User: What surface of this AraC family transcriptional regulator does the antibody Fv cover?

Target: SPEAIKNSLAVAFLTKIIYQWICLMHAVGKKDPQRRQIEKLIATLHASLQQRWSVADMAATIPCSEAWLRRLFLRYTGKTPKEYYLNARLDLALSLLKQ

Starting Fv: VH: EVQLQQSGPELVKPGASVKVSCKASGYTFISHDIYWVKQSHGKSLEWIGYIDPDTGYTSYNQKFKGKATLTVDKSSSTAFMHLNSLTSEDSAVYYCARDSSRLPPAKYYWGQGTSVTVSS VL: DIVLTQSPASLAVSLGQRATISCKASQSLKKGNEDFLNWYQQKPGQPPKLLIYAGSELGSAIPARFSGSGSGTDFTLNIHPVQEEDAATYYCQQDYDKPYTFGGGTKLEIK

Predicted structure:
Amino acid sequence: SPEAIKNSLAVAFLTKIIYQWICLMHAVGKKDPQRRQIEKLIATLHASLQQRWSVADMAATIPCSEAWLRRLFLRYTGKTPKEYYLNARLDLALSLLKQ
Amino acid sequence: EVQLQQSGPELVKPGASVKVSCKASGYTFISHDIYWVKQSHGKSLEWIGYIDPDTGYTSYNQKFKGKATLTVDKSSSTAFMHLNSLTSEDSAVYYCARDSSRLPPAKYYWGQGTSVTVSS
Amino acid sequence: DIVLTQSPASLAVSLGQRATISCKASQSLKKGNEDFLNWYQQKPGQPPKLLIYAGSELGSAIPARFSGSGSGTDFTLNIHPVQEEDAATYYCQQDYDKPYTFGGGTKLEIK
Repeated sequence: SPEAIKNSLAVAFLTKIIYQWICLMHAVGKKDPQRRQIEKLIATLHASLQQRWSVADMAATIPCSEAWLRRLFLRYTGKTPKEYYLNARLDLALSLLKQ
Repeated sequence: EVQLQQSGPELVKPGASVKVSCKASGYTFISHDIYWVKQSHGKSLEWIGYIDPDTGYTSYNQKFKGKATLTVDKSSSTAFMHLNSLTSEDSAVYYCARDSSRLPPAKYYWGQGTSVTVSS
Repeated sequence: DIVLTQSPASLAVSLGQRATISCKASQSLKKGNEDFLNWYQQKPGQPPKLLIYAGSELGSAIPARFSGSGSGTDFTLNIHPVQEEDAATYYCQQDYDKPYTFGGGTKLEIK
């Protein structure tokens, strides 16, 4: 049917765009694997802003040691993991109130 | 301006319990873990454990499991360490501390210490 | 538990000279290219103060006469030139793995 063909083309187009993004992010990550590691965790945290996350929970997700996690956040964000996460939750809440 | 203000010295008898408090000010209390450290006279420092004030999660040095219990009261921005079944080996200065949040680290923030003396 | 052995237990150094303090770990403290070894200064009646983190990185507002070197299992704190206010006990501390542990301390006296 024409509708099925149209939907298949949309899916293919989005798949191509997503793949191109993944390849670009992978190339950027090659030069600084620590930055890529923290960015992946940050993306996960932003997808789950309703949850409360301990540092132990965050470290288990990567996975890595808590020590490594604290080092990554300190170097790349200048904040502790909890401070970063709670600030992100606040920023989201403020954004929603503005709408 | 971050401050950790600890409760005063404790003189207690063997077998008793003590609860040391650590009142935080100058920052958002739930955004940082609170660590506890023991320093016996003439000895080095020992890490006891930490508590996440947001979730209540605790992690203990195995050496202090059963001896120390860490809790918080969010409404007063205060962390507590409860020590049970005290012996002379528990006599020490106890510190609470918070991690640095900046690079280069501005400094770790430490309480002033609470002396606990166990005597018969 | 990771054991940190400091040497010497105490030393006396003339004003303006170099103080050198060693910390040896019972296992490597390296993850990736990072060392998980810190140095603290403690004066009587005061809590510890961070001097060096990550083996060699200077803490905020710490004078450049403090320096850290070494990697893996062997670490060194240097103080040069030694000043009167440097009289204190110095501790190395690992944050590589729980339980986090401290060295036995080194007492620095000024002659």

Expert: It covers a largely helical patch. VH meets the target's R52 to A56, E66, R70, L74, K82, E83 and L86, while VL meets E66, A67, W68, R71 and R75. Numbering is sequential along each chain. All structures and binding outcomes here are computed predictions, with nothing measured in an assay.

User: VH D33 forms a salt bridge with target R70. Does D33M improve complementarity?

Expert: No, predicted binding worsens sharply, and the model cannot place the Fv reliably. Neutral methionine cannot pair with arginine's charge, which may explain it. The start remains the running best.

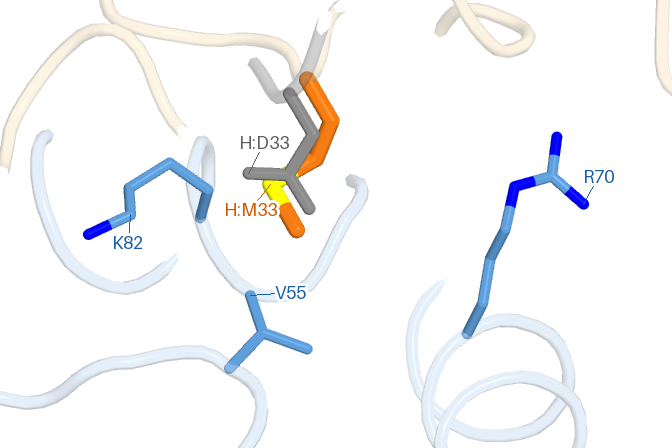
VH D33M near target V55, R70 and K82, with the old side chain gray, the new one orange and target residues blue. Here and below, any dashes link polar atoms that lie close in one sampled model; some don't hold up in repeat predictions, and the text doesn't count them.

User: VH S31 rests against target E83, and VH K107 has no consistent contact. How does a candidate with S31V and K107M compare?

Expert: It is predicted to bind better and becomes the running best. V31 touches target L86 as well as E83, while M107 makes no lasting contact. VH P104 now meets target R70, though VH H32 loses E83 and VH Y35 its hydrogen bond to R70. Valine plausibly suits the nonpolar L86, but neither substitution is tested alone.

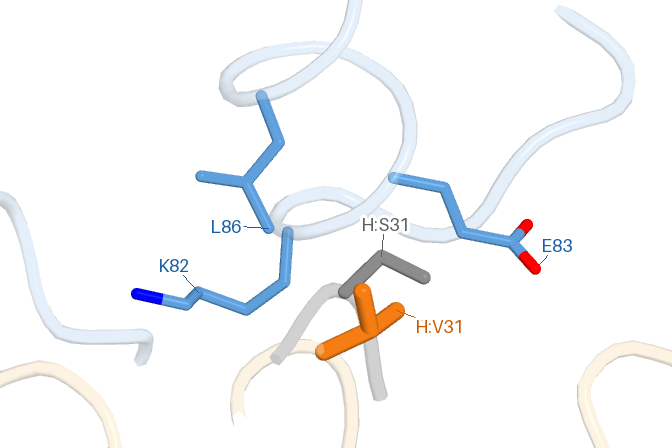
VH S31V with target K82, E83 and L86.

User: VH S101 grazes target L74, T80 and E83, and VL F36 lies against target A67, W68 and R71. Up, down or flat for S101I with F36Y?

Expert: Far down in the prediction, with no dependable pose. Either larger side chain might crowd the interface.

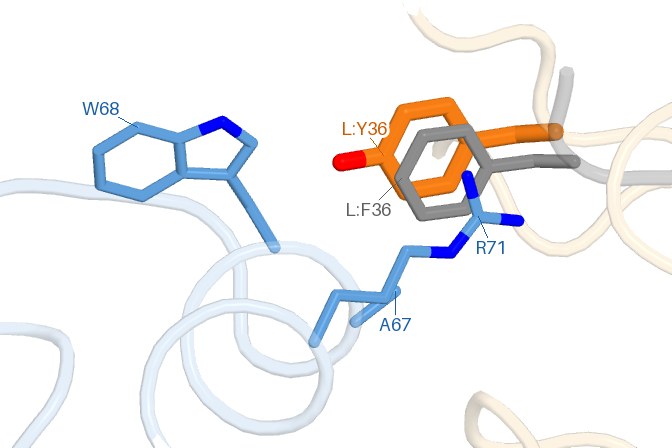
VL F36Y with target A67, W68 and R71.

User: VH S100 has no stable contact. Does S100N strengthen the hold on the target?

Expert: Yes, predicted binding strengthens, making this the running best. VH N100, L103 and P104 all gain hydrogen bonds to target R70 involving the backbone, and VH D99 packs against it. VH D33 loses its salt bridge, and P104 its packing. Asparagine seems to help CDR-H3 settle around the arginine.

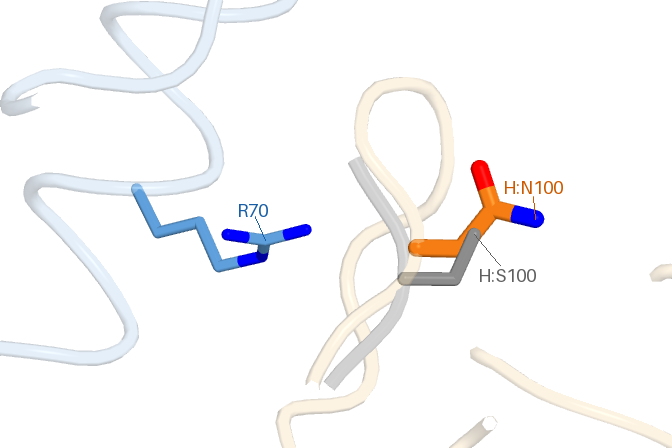
VH S100N with target R70.

User: VL F36 still contacts target A67, W68 and R71. How should F36N rank?

Expert: Far below the running best, as modelled. N36 touches and hydrogen-bonds to R71 but leaves A67 and W68, and VL E34 also loses W68. One polar bond apparently cannot replace the phenyl ring's broad packing.

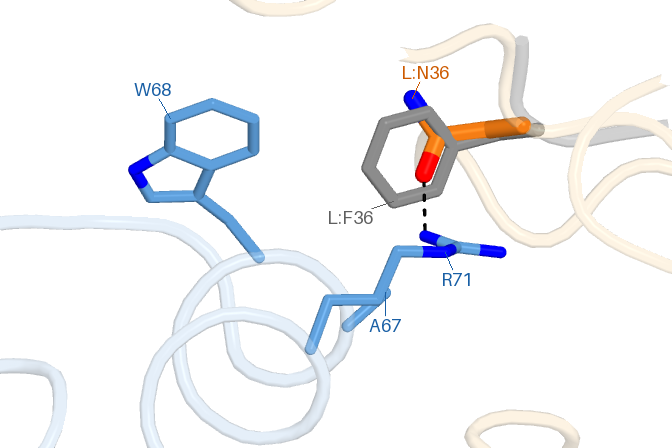
VL F36N with target A67, W68 and R71.

User: VH L103 has a backbone hydrogen bond with target R70. What happens to affinity with L103K?

Expert: Predicted affinity falls. Lysine keeps that bond, so the contacts do not explain the decline.

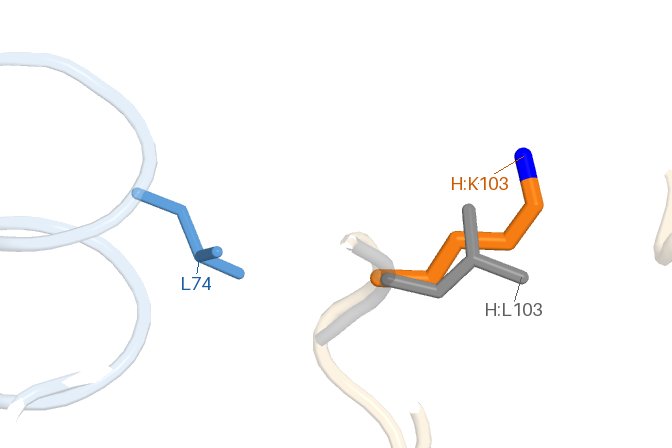
VH L103K with target L74.

User: VH V31 packs against target E83 and L86. VH S101 skims target R70, L74, T80 and E83, and VL A54 skims R71. Do V31K, S101H and A54D together improve complementarity?

Expert: No, computed binding is much worse. K31 keeps L86 and hydrogen-bonds to target N87 but leaves E83. H101 remains marginal, and D54 forms a salt bridge with R71. Meanwhile VH T55 loses target R52, and VL D35 its backbone bond to R71. The new polar contacts may come at the expense of the overall fit.

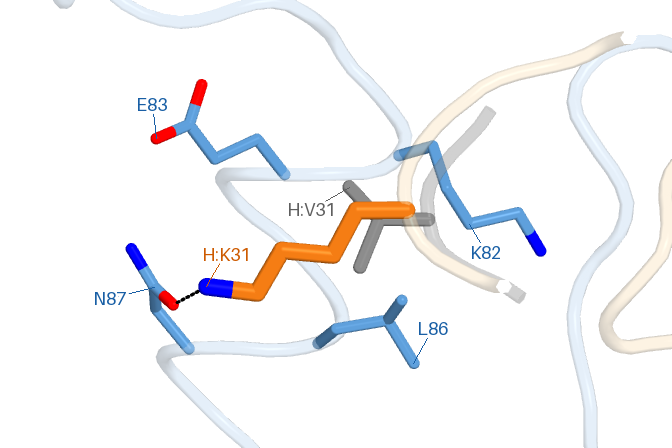
VH V31K with target K82, E83, L86 and N87.

User: VH N100 bonds to target R70, which VH P105 only brushes. VL E34 touches target W68 and forms salt bridges with R71 and R75. How do N100S, P105V and E34D together compare?

Expert: Predicted binding is comparable, and the running best stays. D34 keeps those contacts and adds packing with R71. S100 and V105 hardly reach R70, and VH L103 and P104 lose their bonds to it. The shorter acid seems tolerated, though gains and losses could be cancelling.

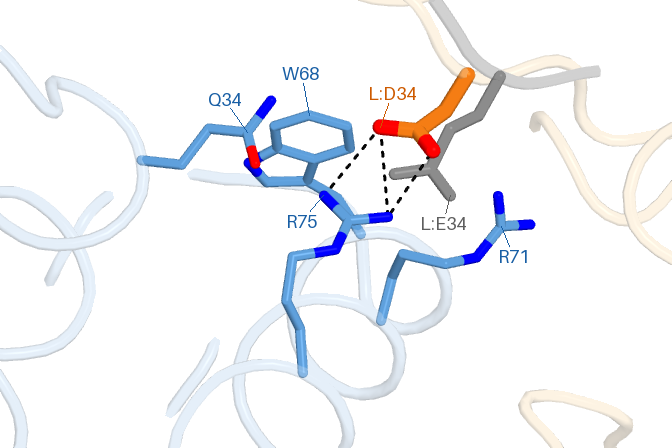
VL E34D with target Q34, W68, R71 and R75.

User: VH Y50 packs against and hydrogen-bonds to target E66. VH D99 packs against target R70 and pairs with its charge. Up, down or flat for Y50A with D99Y?

Expert: Steeply down, the model predicts. A50 loses E66, Y99 only packs against R70, and the backbone bonds from VH N100, L103 and P104 disappear. Removing one ring may leave a gap, while adding the other may displace CDR-H3.

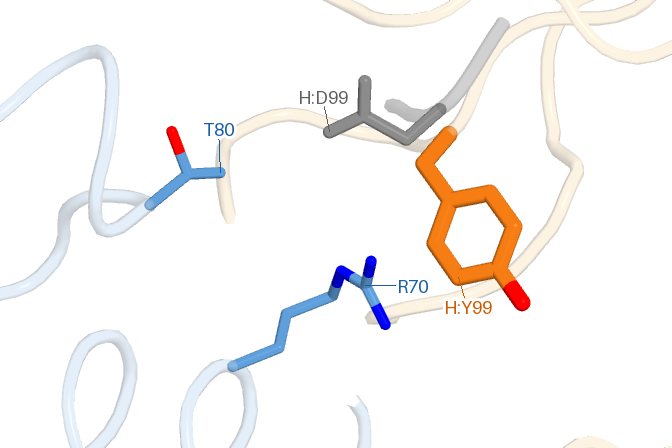
VH D99Y with target R70 and T80.

User: VL D35 has a backbone bond with target R71, and VL Y100 lightly touches target E66 and A67. Does D35A with Y100R strengthen the hold?

Expert: No, predicted binding gets much weaker. A35 keeps the bond, but R100 puts positive charge beside target R70. That target residue leaves VH D99 and N100 for VH D33, Y35 and P105. Repulsion between the arginines is a plausible cause.

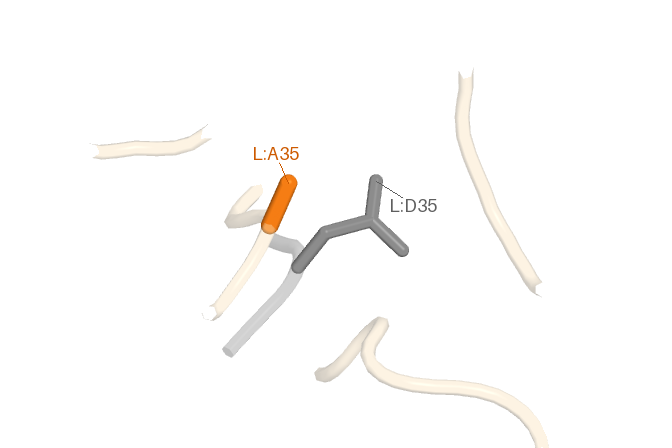
VL D35A, with no target residue near enough to draw.

User: VH D52 rests on target S54 and forms a salt bridge with K82. VH R102 and P105 graze target L74 and R70, respectively. How should D52I with R102G and P105G rank?

Expert: Far below the running best in the prediction, without a trustworthy pose. Isoleucine cannot pair with K82, and the glycines may loosen CDR-H3.

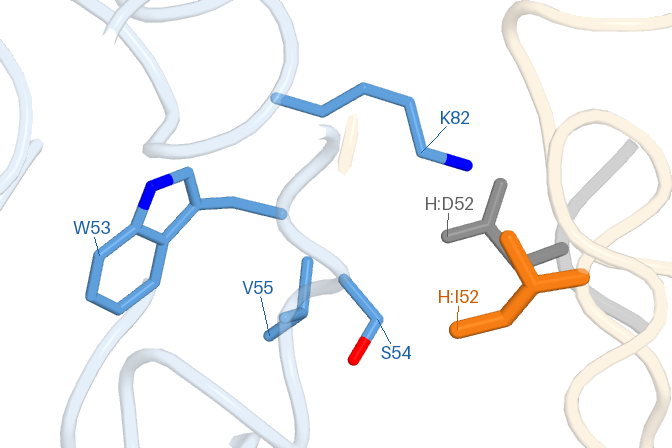
VH D52I with target W53, S54, V55 and K82.

User: VH N100 bonds to target R70, and VL E34 meets target W68, R71 and R75. What happens to affinity with N100Q and E34W?

Expert: Computed affinity falls. W34 lies across W68, R71, L72 and R75 but forms no salt bridges. Q100 loses R70, as do VH D99 and L103's backbone bond, while VH D33 regains its bridge and VH P104 its packing. Extra surface seemingly fails to repay the lost polar contacts.

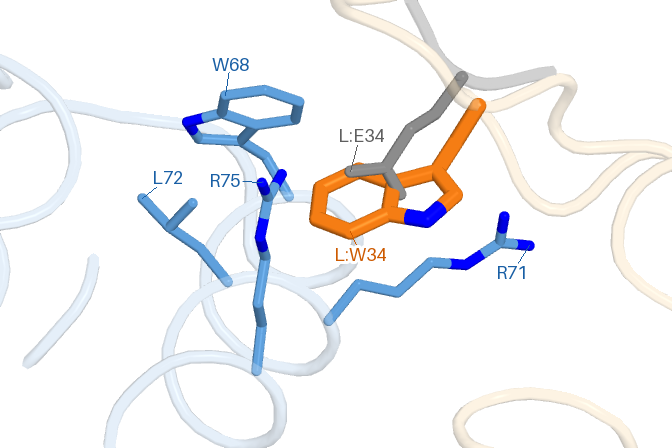
VL E34W with target W68, R71, L72 and R75.

User: VH D52 contacts target S54 and K82, and VL Y96 just reaches target S65. Does D52Y with Y96L improve complementarity?

Expert: No, modelled binding worsens greatly and the placement is uncertain. Losing the acid beside K82 is again a suspect, though Y96L may contribute.

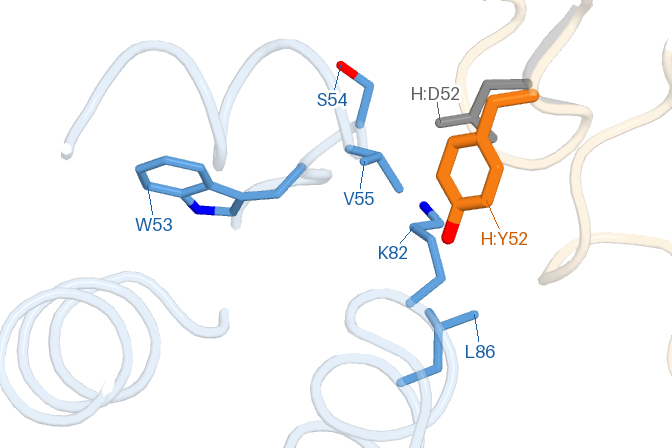
VH D52Y, overlaid on the earlier design's pose, with target W53, S54, V55, K82 and L86.

User: Take those same two positions plus VH P105, at the edge of target R70. How do VH D52R, VH P105E and VL Y96H together compare?

Expert: The candidate is predicted to bind far worse, with no reliable pose. Arginine would face K82 with a like charge. This fits a need for aspartate at VH 52, although no candidate changes it alone.

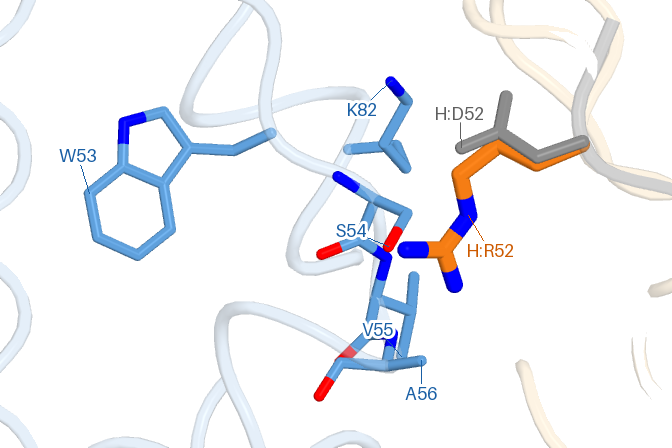
VH D52R, overlaid on the earlier design's pose, with target W53, S54, V55, A56 and K82.

User: VH Y50 engages target E66, VH S101 sits loosely near target E83, and VL E34 pairs with target R71 and R75. Up, down or flat for Y50Q, S101D and E34Y?

Expert: Down by a wide margin, as predicted. Q50 keeps the hydrogen bond but loses the packing, and D101 brings negative charge near E83. Y34 lies against target W68 and R71 without salt bridges, and VL D35 loses its R71 bond. Any of these could hurt.

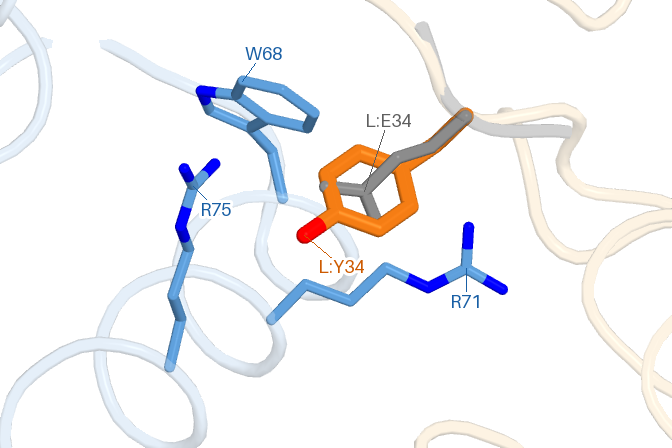
VL E34Y with target W68, R71 and R75.

User: VH D99 has packing and a salt bridge with target R70, while VH A106 and VL G32 lack consistent contacts. Do D99G, A106L and G32A together strengthen the hold?

Expert: Yes, predicted binding strengthens, and this becomes the running best. A32 packs against target W68, while G99 and L106 only brush R70. Both D99's salt bridge and that between VL D95 and target R71 are gone. Alanine's methyl may suit the tryptophan, and glycine may give CDR-H3 room, but their shares cannot be separated.

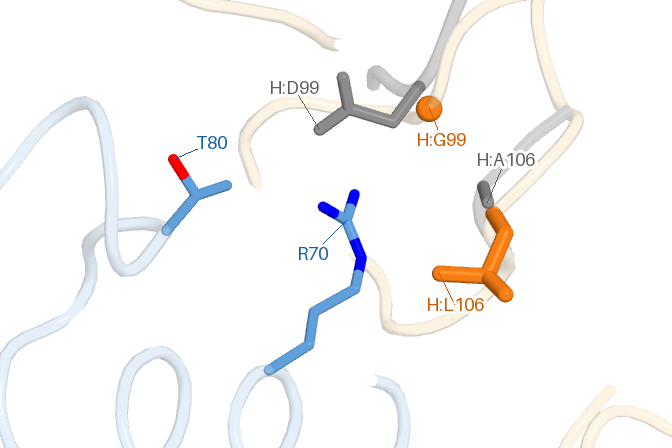
VH D99G and A106L with target R70 and T80.

User: VH L103 has its backbone bond to target R70, and VL F36 lies against target A67, W68 and R71. How should L103M with F36R rank?

Expert: Far below the running best, with no convincing predicted pose. Arginine would replace the phenyl ring with positive charge beside R71, a likely problem, though L103M is not tested separately.

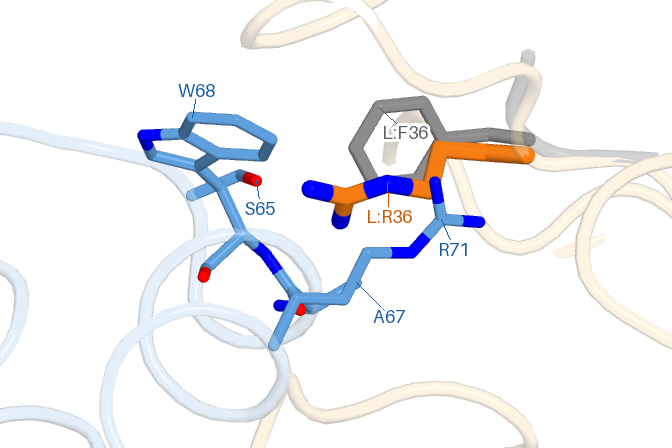
VL F36R, overlaid on the earlier design's pose, with target S65, A67, W68 and R71.

User: VH Y57 rests on target S54 and A56, and VL E34 touches target W68 and pairs with R71 and R75. What happens to affinity with Y57W and E34Q?

Expert: Predicted affinity falls sharply, and no pose is dependable. Glutamine removes the charge facing both arginines, and tryptophan may be too bulky.

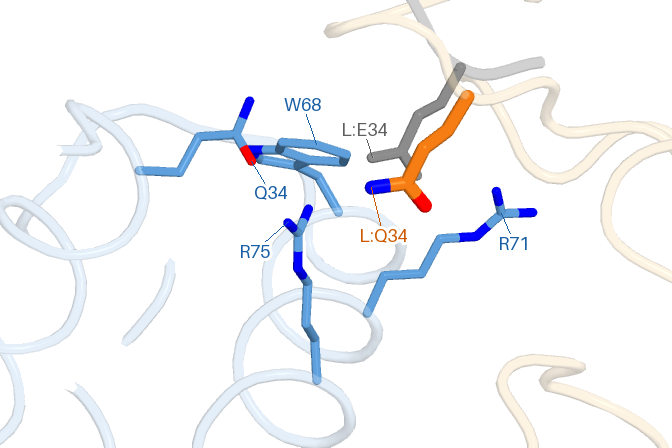
VL E34Q with target Q34, W68, R71 and R75.

User: Which design is best overall?

Expert: The one carrying VH S31V, D99G, S100N, A106L and K107M with VL G32A. It is predicted to bind far better than the start, with a confidently modelled interface.

Final Fv: VH: EVQLQQSGPELVKPGASVKVSCKASGYTFIVHDIYWVKQSHGKSLEWIGYIDPDTGYTSYNQKFKGKATLTVDKSSSTAFMHLNSLTSEDSAVYYCARGNSRLPPLMYYWGQGTSVTVSS VL: DIVLTQSPASLAVSLGQRATISCKASQSLKKANEDFLNWYQQKPGQPPKLLIYAGSELGSAIPARFSGSGSGTDFTLNIHPVQEEDAATYYCQQDYDKPYTFGGGTKLEIK

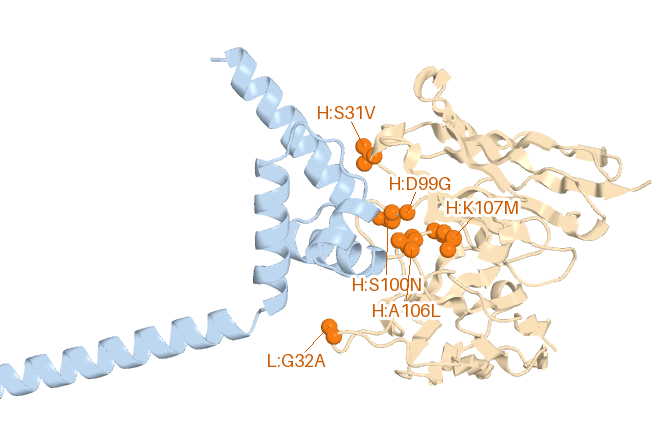
The final complex, with the target pale blue, the binder pale orange and side chains differing from the start as orange spheres.

User: What does this target want from a binder?

Expert: The predictions favor acids facing its basic residues: VH D52 and D54 at target K82, and glutamate or perhaps aspartate at VL 34 for target R71 and R75. Target R70 is held through backbone hydrogen bonds with VH N100, L103 and P104, with asparagine favored at 100. The salt bridge from VH 99 proves dispensable in the final combination.

They also favor phenylalanine at VL 36 against target A67, W68 and R71, tyrosines at VH 50 by target E66 and VH 57 by S54 and A56, and small nonpolar side chains at VH 31 by E83 and VL 32 by W68.

They disfavor VH D33M, VH L103K and VL F36N, each tested alone. Less certainly, since the evidence comes from combined substitutions, they argue against removing the acids at VH 52 or VL 34, or placing like charges beside target R70, R71, K82 or E83.